Student: This site poses a mixed chemical problem. Tryptophans and a tyrosine offer broad aromatic faces that want greasy partners, but acidic side chains crowd around them, and neighbouring strands present polar groups. A binder has to satisfy all of that at once. The target is a phage tail protein from Pseudomonas, and the binder is a 72-residue minibinder that meets it mainly through two helices.
Target sequence: MVDSRAAMTSSAHICYNSKRFSLTLSDIAKHLRENSSWHVSVTEWSGYGTVVPQLLVQTPIPFLIQIEDDPDWVPGEIQEIIEWEDLDPNSDIAQRIAQCDARLAVQSTTTDQVINDGSSITVSTLGTAIDPSNFEISDVLIVLCRKIEGVIHDCVNGGVTVR
Starting binder: PTEEEILKAKEELEEKIEELKKAIKESKDNEEKHELIQQARDGIWEMRLVKAGLKKARKLRDENGGTPDEVL

This is the structural model for those sequences.
């Protein structure tokens, strides 16, 4: 248990209220560049006749960031967290989730997975002793999360927190 | 890809994601459960692209005055 914190997991969501906080990938990239030494680039993920922009953040365990804000489905998926995580629907945390309508999707990847026009993305822990059951959102992203009053859902280990 | 092909892909992916969510709830092995969650997340990630593609296909249809078949 003690050493599980050294491992990175593959994904988390930072849920927020887009009516109160306007956020773009450019805003996120600026924040990361100003507050870390990480190289941040915009890449494209393509298929189904379209492309979706995302950030590639090159840390020892690279990760991708997308913004999910489509009102047709994103708010509903955020509310599912209450049932998935067995939260008390009357709790303060569930009430905060109820006000969220957008989220940042954060997913670990390998650097090599976005080389050729972003045609595929694979999550990997190759060449490291990383336990994929743990994901720790970097301190830089936690600062951003606080600024947008976000709710963090750990998609791998479970759990919902406000940091 | 046509609007119909994208819609079919969306429906198939929704079914797969729902199957994974059921398997996650039923899993008793922590490592298996986390693998299933990662697969569901990969599907949810792909769903964003599928939905964006469908939205684009519908927008192009609307800009052309309706479906290709409505001209006739």
């Amino acid at each position: 248990m003690v050493d599980s914190r050294a491992a990175m997991t593959s994904s988390a969501h930072i849920c927020y209220n887009s009516k109160r906080f306007s956020l773009t990938l450019s805003d996120i990239a600026k924040h990361l560049r100003e507050n870390s030494s990480w190289h941040v680039s915009v890449t494209e993920w393509s298929g189904y006749g379209t492309v979706v922009p995302q950030l590639l953040v090159q840390t020892p365990i690279p990760f991708l960031i997308q913004i999910e804000d489509d009102p047709d489905w994103v708010p509903g998926e955020i509310q599912e967290i209450i049932e998935w995580e067995d939260l008390d629907p009357n709790s303060d945390i569930a009430q905060r989730i109820a006000q969220c309508d957008a989220r940042l999707a954060v997913q670990s990847t390998t650097t090599d997975q976005v080389i050729n026009d972003g045609s595929s993305i694979t999550v990997s822990t190759l060449g490291t002793a990383i336990d994929p059951s743990n994901f720790e959102i970097s301190d830089v992203l936690i600062v951003l999360c606080r600024k947008i009053e976000g709710v963090i859902h750990d998609c791998v280990n479970g759990g919902v927190t406000v940091r | 890809p046509t609007e119909e092909e994208i819609l079919k892909a969306k429906e198939e992916l929704e079914e797969k994601i729902e199957e994974l969510k059921k398997a996650i709830k039923e899993s008793k092995d922590n490592e298996e459960k986390h693998e299933l969650i990662q697969q569901a997340r990969d599907g949810i990630w792909e769903m964003r692209l599928v939905k964006a593609g469908l939205k684009k296909a519908r927008k192009l249809r609307d800009e052309n005055g309706g479906t290709p078949d409505e001209v006739l």
Where do we stand before any mutation?

Tutor: Everything here, poses and verdicts alike, is computed by structure prediction; none of it is measured. In the starting model, the binder's helix 2 does most of the work. Its Trp45 lies against target Leu64 and Gln66, and its Leu49 sits among target Trp45, Gly47, Tyr48 and Val52. On helix 1, Lys21 pairs with target Glu80. This design is the first incumbent.

Student: If you tried Glu46Phe/Leu49Lys in the binder, what outcome for binding would you anticipate?

Tutor: A decline, and a large one, is predicted. In the incumbent, helix 2's Glu46 hydrogen-bonds to target Tyr48, and Leu49 fills a mostly greasy patch around target Trp45 and Val52. The mutant has no docking the model trusts, so its new contacts can't be read. Putting a charged lysine in a greasy spot is a plausible cause, but the two mutations aren't separated. The incumbent stays.

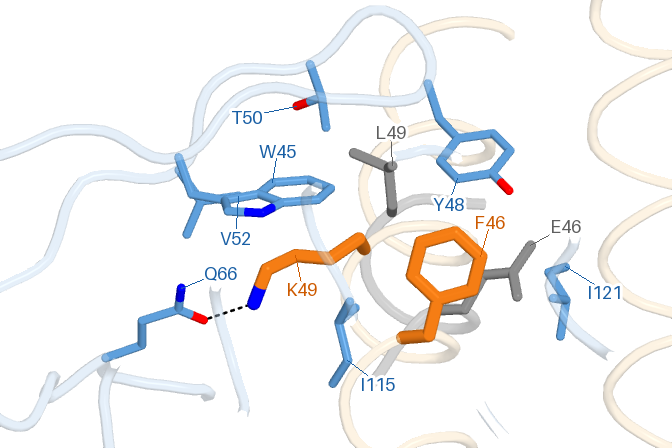
Close-up of Glu46Phe/Leu49Lys, with the old side chains in gray, the new ones in orange and target residues Trp45, Tyr48, Thr50, Val52, Gln66, Ile115 and Ile121 in blue. Throughout, dashed lines are the polar contacts of just the one model drawn; the text counts only contacts that most of the models share.

Student: Could Lys21Ser give the binder a tighter hold on the target?

Tutor: No, the predicted hold stays similar. Lys21, on helix 1, pairs with target Glu80 and rests on target Trp84; serine reaches neither. The pose shifts, and binder Trp45 gains a hydrogen bond to target Gln54, which may offset the loss. The incumbent stays.

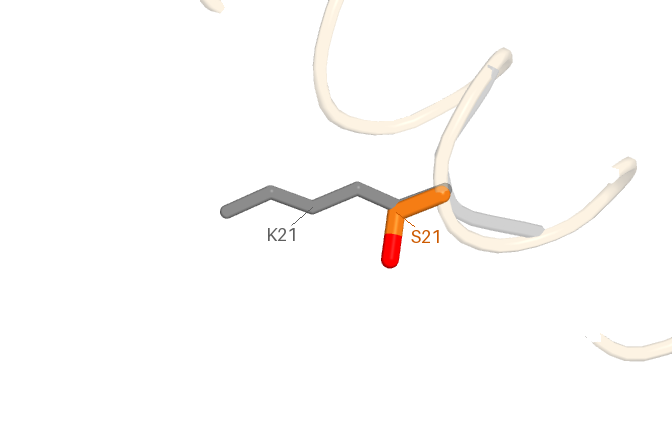
Close-up of Lys21Ser, the old binder laid onto the new pose, with no target residue close enough to be drawn.

Student: How does the Glu46Ile/Leu49Glu variant stack up against the running best on binding?

Tutor: Far behind it, by prediction. These are the same two helix 2 positions as in the first mutant, and again the model finds no docking it trusts. Position 49 now carries a negative charge where leucine met target Trp45 and Val52, which probably suits that patch poorly. Still, position 46 changes too, so the blame is shared. The incumbent is unchanged.

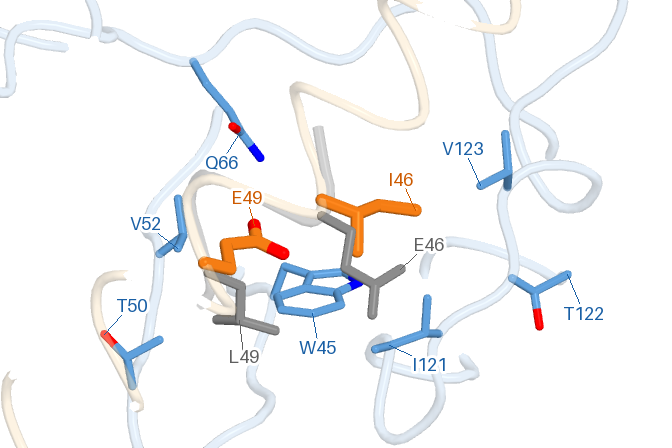
Close-up of Glu46Ile/Leu49Glu, with target residues Trp45, Thr50, Val52, Gln66, Ile121, Thr122 and Val123.

Student: I'm tempted to drop Ala9Asp/Lys51Asp from the panel. Would that mean missing a better binder?

Tutor: No, it is predicted to bind about the same. On helix 1, Asp9 still touches target Tyr48, as Ala9 does. On helix 2, Lys51 rests on target Trp73, while Asp51 ends up near target Asp70, a like charge. That looks unfavourable, yet the overall verdict barely moves, and the contacts don't explain why. The incumbent stays.

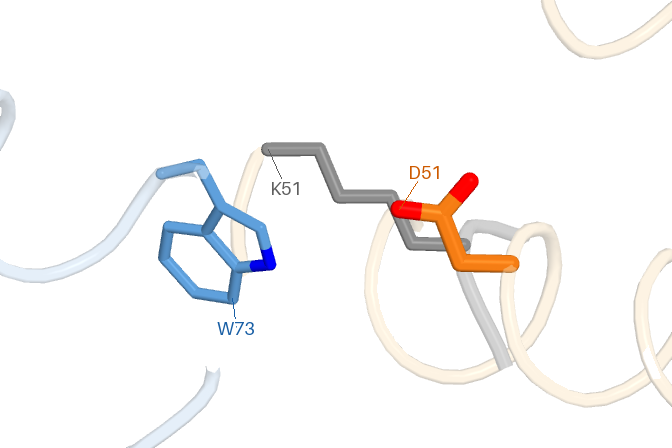
Close-up of Lys51Asp from the Ala9Asp/Lys51Asp mutant, with target residue Trp73.

Student: With Arg41Thr/Arg48Asn, is binding to the target tightened or loosened?

Tutor: Tightened, by the look of the prediction, so this mutant becomes the incumbent. Both positions are on helix 2. Arg41 contacts target Ser11, His13 and Cys155; Thr41 settles on target Ser10, Ser11 and Gln107. Arg48 hydrogen-bonds to target Gln66, and Asn48 bonds to both Gln66 and Glu68. Smaller polar side chains may simply suit this polar strand surface better. The pose also shifts, losing Lys21's pairing with target Glu80, and the gain can't be assigned to either mutation alone.

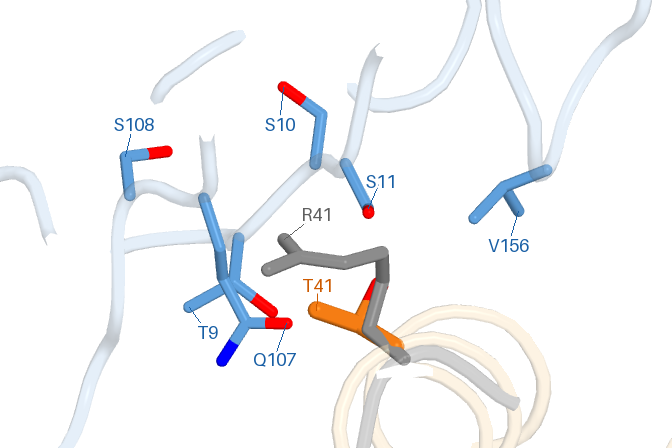
Close-up of Arg41Thr from the Arg41Thr/Arg48Asn mutant, the old binder laid onto the new pose, with target residues Thr9, Ser10, Ser11, Gln107, Ser108 and Val156.

Student: Does Gly53Asn make the binder–target association less stable?

Tutor: Yes, the association is predicted to become much less stable. Gly53, on helix 2, only grazes target Tyr48 and Thr50. Asn53 presses on both, but binder Pro1 and Ile6 lose their contacts with Tyr48. The likely reason is size: the added side chain takes up room that the rest of the binder was using. The incumbent stays.

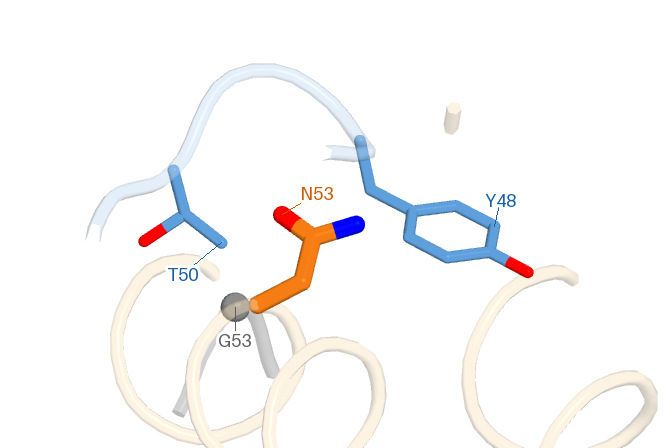
Close-up of Gly53Asn, with target residues Tyr48 and Thr50.

Student: If you tried Ile37Leu/Glu46Gln in the binder, what outcome for binding would you anticipate?

Tutor: A plain decline is predicted. On helix 2, Ile37 touches target Met8 and Val156; Leu37 moves to target Trp84 and Cys155. Gln46 keeps a hydrogen bond to target Tyr48 but loses the packing. Lys21 regains its pairing with target Glu80, while binder Trp45 loses its bond to target Gln54. With gains and losses mixed and two mutations together, the contacts don't settle the cause. The incumbent holds.

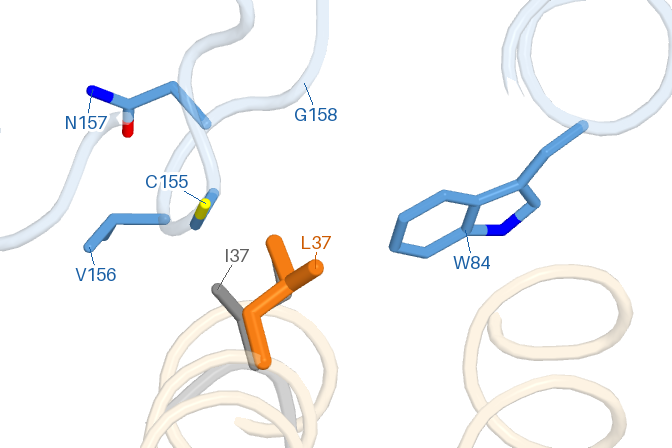
Close-up of Ile37Leu from the Ile37Leu/Glu46Gln mutant, the old binder laid onto the new pose, with target residues Trp84, Cys155, Val156, Asn157 and Gly158.

Student: Could Glu35Arg/Ile44Asn give the binder a tighter hold on the target?

Tutor: Yes, a tighter hold is predicted, and this mutant takes over as the incumbent. Position 35 on helix 2 has no steady target contact before or after. Ile44, also on helix 2, packs on target Cys155, whereas Asn44 packs on target Trp73 and Glu77 and hydrogen-bonds to Glu77. A polar side chain plausibly suits that acid better than a greasy one. The pose shifts as well, and Lys21 now pairs with target Glu77 and Glu80. For now, the two mutations share the credit.

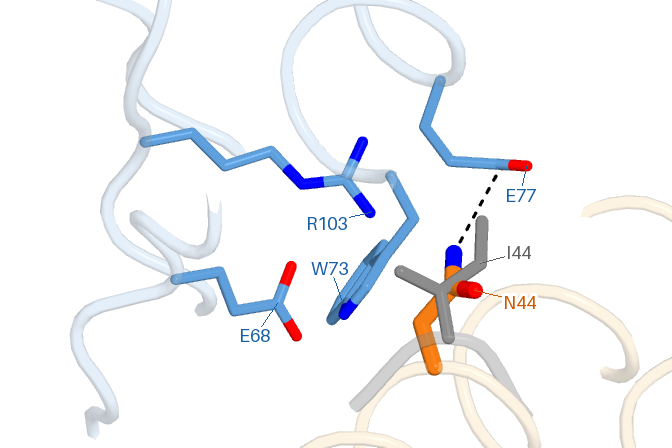
Close-up of Ile44Asn from the Glu35Arg/Ile44Asn mutant, the old binder laid onto the new pose, with target residues Glu68, Trp73, Glu77 and Arg103.

Student: How does the Asn44Asp/Val50Ile variant stack up against the running best on binding?

Tutor: Behind it, the model predicts. Asp44 loses Asn44's contacts with target Trp73 and Glu77, perhaps because an acid is repelled by Glu77. Ile50, further along helix 2, still packs on target Tyr48, as Val50 does. Lys51 picks up a pairing with Glu77 while Lys21 gives one up. Asp44 is the likelier culprit, though the pair isn't separated. The incumbent stays.

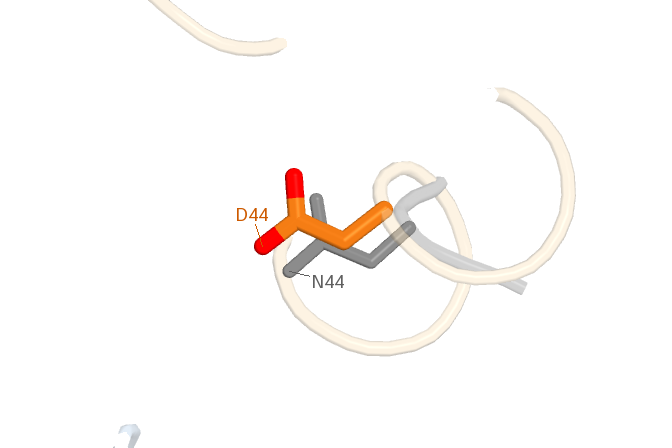
Close-up of Asn44Asp from the Asn44Asp/Val50Ile mutant, the old binder laid onto the new pose, with no target residue close enough to be drawn.

Student: I'm tempted to drop Lys21Ser/Glu46Asp from the panel. Would that mean missing a better binder?

Tutor: No, drop it; predicted binding declines sharply. Lys21 now pairs with target Glu77 and Glu80, and Glu46 hydrogen-bonds to target Tyr48. The mutant gives no dependable docking, so what replaces those contacts is unknown. Lys21Ser alone made little difference in the starting design, but there the lysine paired with only one acid. Losing positive charge beside two acids may matter more, though Glu46Asp could be at fault too. The incumbent is unchanged.

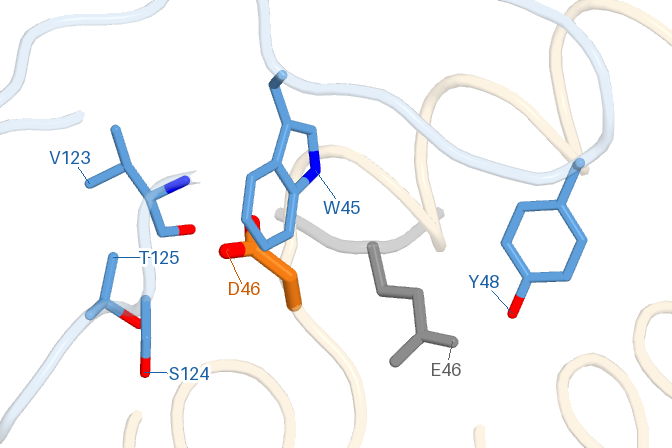
Close-up of Glu46Asp from the Lys21Ser/Glu46Asp mutant, laid onto the earlier design's pose, with target residues Trp45, Tyr48, Val123, Ser124 and Thr125.

Student: With Lys21Leu/Leu49Ala, is binding to the target tightened or loosened?

Tutor: Loosened, and by a lot, according to the prediction. Leu21 makes no steady target contact, so both acid pairings go. Ala49 keeps only target Trp45 out of a neighbourhood that ran from Trp45 to Val52. Alanine is probably too small to fill leucine's place, but the lost charge at 21 could contribute as much. The incumbent stays.

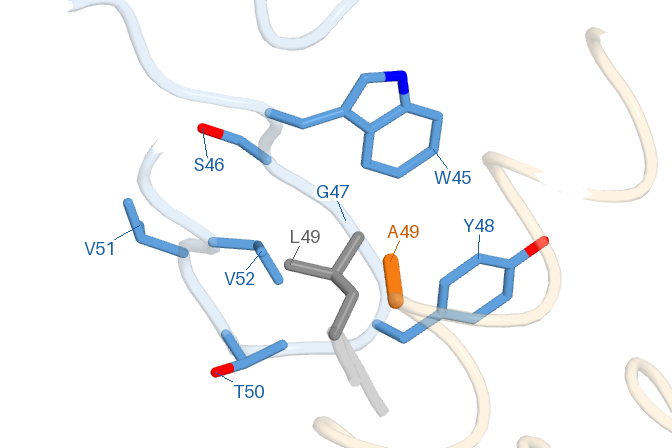
Close-up of Leu49Ala from the Lys21Leu/Leu49Ala mutant, with target residues Trp45, Ser46, Gly47, Tyr48, Thr50, Val51 and Val52.

Student: Does Ile37Phe make the binder–target association less stable?

Tutor: Yes, it is predicted to become less stable, and here the mutation stands alone. In the incumbent, Ile37 packs on target Trp84 and Cys155; Phe37 keeps Trp84 but swaps Cys155 for His153. Nearby, Lys33 loses its pairing with target Asp86. The larger ring may be disturbing its neighbours. The incumbent stays.

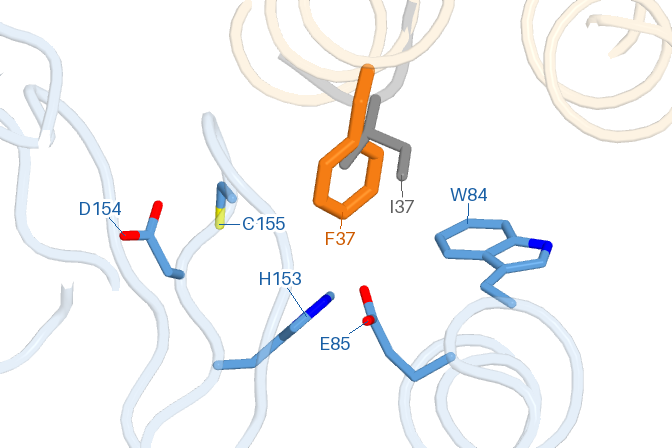
Close-up of Ile37Phe, with target residues Trp84, Glu85, His153, Asp154 and Cys155.

Student: If you tried Ala40Val in the binder, what outcome for binding would you anticipate?

Tutor: An improvement is predicted, and the mutant becomes the incumbent. Ala40, on helix 2, has no steady target contact. Val40 packs on target Trp84, and Lys21 now rests there too. A slightly larger greasy side chain probably gives that aromatic ring something to sit against.

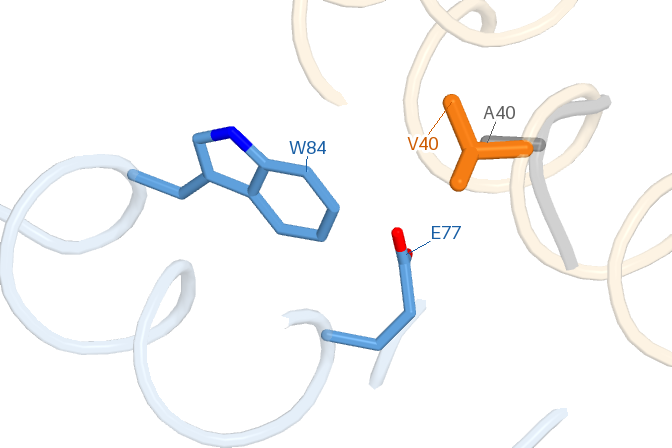
Close-up of Ala40Val, with target residues Glu77 and Trp84.

Student: Could Glu46Gln/Lys56Pro give the binder a tighter hold on the target?

Tutor: No, the predicted hold stays similar. Gln46 leaves target Tyr48 for Thr122. Near the end of helix 2, Lys56 hydrogen-bonds to the backbone of target Gly49, and Pro56 makes no steady contact. Small gains by Thr41 and Asn48, against target His13 and Trp73, may compensate. The incumbent stays.

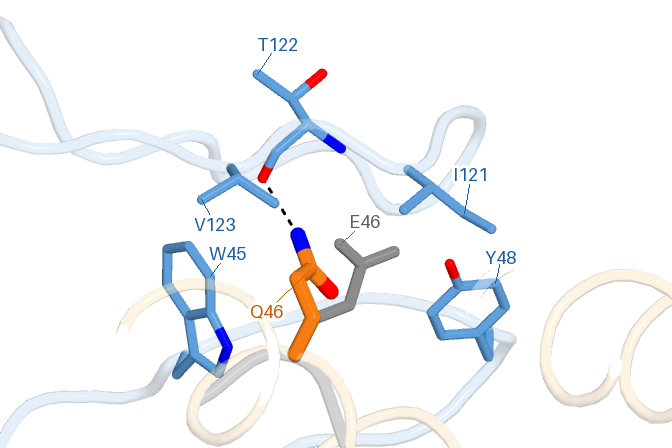
Close-up of Glu46Gln from the Glu46Gln/Lys56Pro mutant, with target residues Trp45, Tyr48, Ile121, Thr122 and Val123.

Student: How does the Asn44Ile variant stack up against the running best on binding?

Tutor: Far behind it, by prediction. This restores the starting residue at 44, on its own. Ile44 still packs on target Trp73 and Glu77, but it can't replace Asn44's hydrogen bond to target Arg103. Losing that polar contact is the likely cost. It also suggests that asparagine mattered in the earlier paired gain. The incumbent stays.

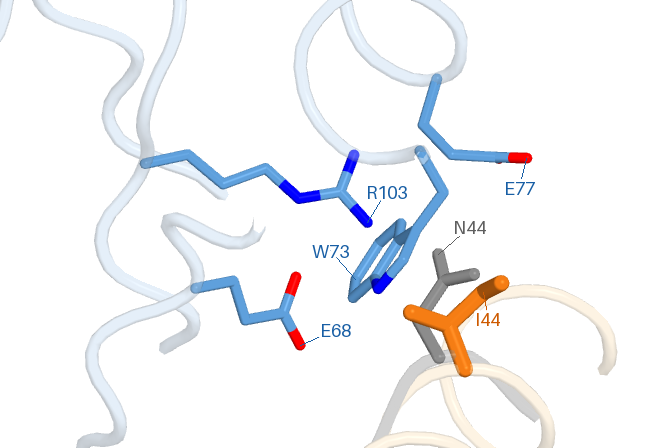
Close-up of Asn44Ile, with target residues Glu68, Trp73, Glu77 and Arg103.

Student: I'm tempted to drop Glu4Lys/Asp69Leu from the panel. Would that mean missing a better binder?

Tutor: No, it is predicted to bind about the same. Position 4 on helix 1 and position 69 in the tail loop have no steady target contact before or after, which fits the flat result. The incumbent stays.

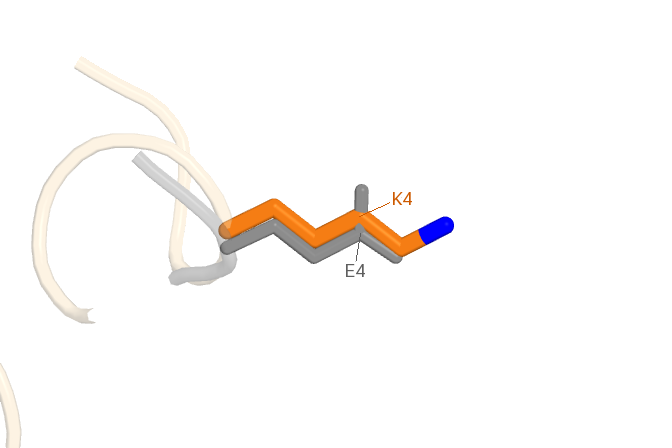
Close-up of Glu4Lys from the Glu4Lys/Asp69Leu mutant, with no target residue close enough to be drawn.

Student: With Glu46Leu, is binding to the target tightened or loosened?

Tutor: Seemingly neither, on the model's reckoning. Glu46 gives up its hydrogen bond to target Tyr48, and Leu46 packs on target Trp45 and Ile121 instead. One polar contact is probably traded for greasy ones of similar worth. The incumbent stays.

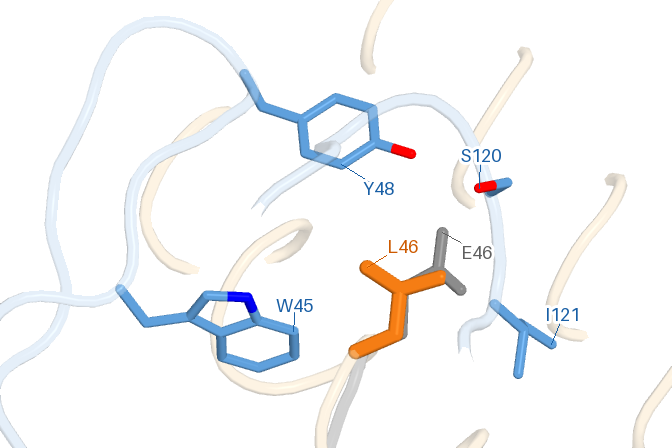
Close-up of Glu46Leu, with target residues Trp45, Tyr48, Ser120 and Ile121.

Student: Does Ile24Phe/Asn48Asp make the binder–target association less stable?

Tutor: Yes, much less stable, the model predicts. Phe24, on helix 1, still packs on target Trp84. Asp48 keeps a hydrogen bond to target Gln66 but sits near Glu68, where like charges should repel. Lys21 also loses both its acid pairings. Which mutation does the harm isn't separated. The incumbent stands.

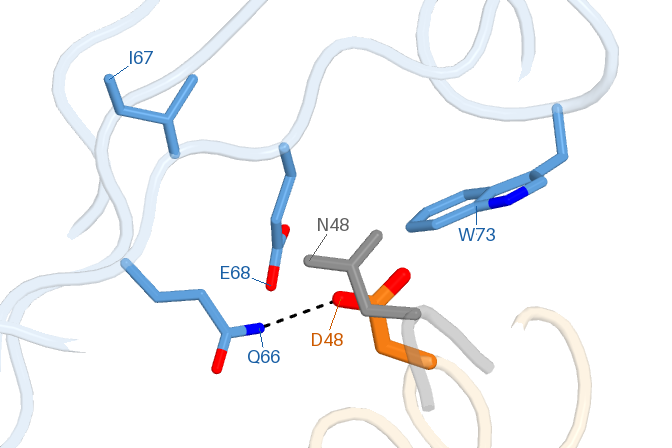
Close-up of Asn48Asp from the Ile24Phe/Asn48Asp mutant, with target residues Gln66, Ile67, Glu68 and Trp73.

Student: So which design finishes best?

Tutor: The one carrying Glu35Arg, Ala40Val, Arg41Thr, Ile44Asn and Arg48Asn, predicted to be far better than the start.
Final binder: PTEEEILKAKEELEEKIEELKKAIKESKDNEEKHRLIQQVTDGNWEMNLVKAGLKKARKLRDENGGTPDEVL

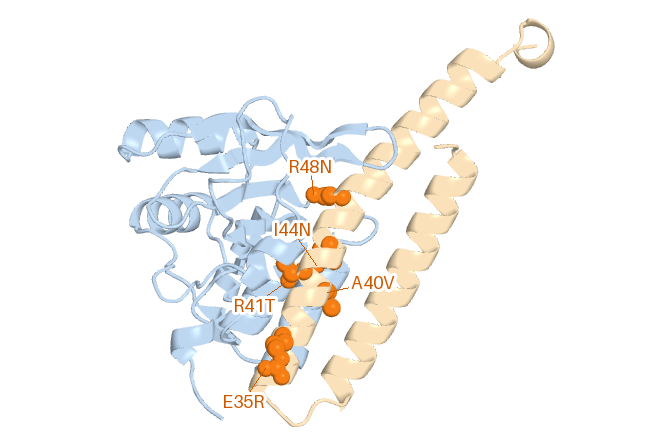
The whole final complex, target in pale blue and binder in pale orange, with the side chains that differ from the start as orange spheres.

Student: What does this target want from a binder, then?

Tutor: The predictions favor a helix 2 that alternates greasy and polar contacts. Keep leucine at 49, among target Trp45, Tyr48 and Val52: lysine, glutamate and alanine all accompany large losses, though always with a partner mutation. Keep isoleucine at 37, since phenylalanine alone does worse, and use valine at 40 against target Trp84. At 44, asparagine is clearly favored over isoleucine, and aspartate looks poor in its pair. Threonine at 41 and asparagine at 48 are favored as a pair over two arginines. Leave glycine at 53, where asparagine costs a lot.

Lysine at 21 suits target Glu77 and Glu80, but the evidence is mixed: serine was tolerated in the starting design, and the later losses came in pairs. Position 46 is more forgiving, as leucine there changes little. Above all, avoid charge or a small side chain in the greasy patch at 49, extra bulk at 53, and, more tentatively, new acids facing target Glu77 or Glu68.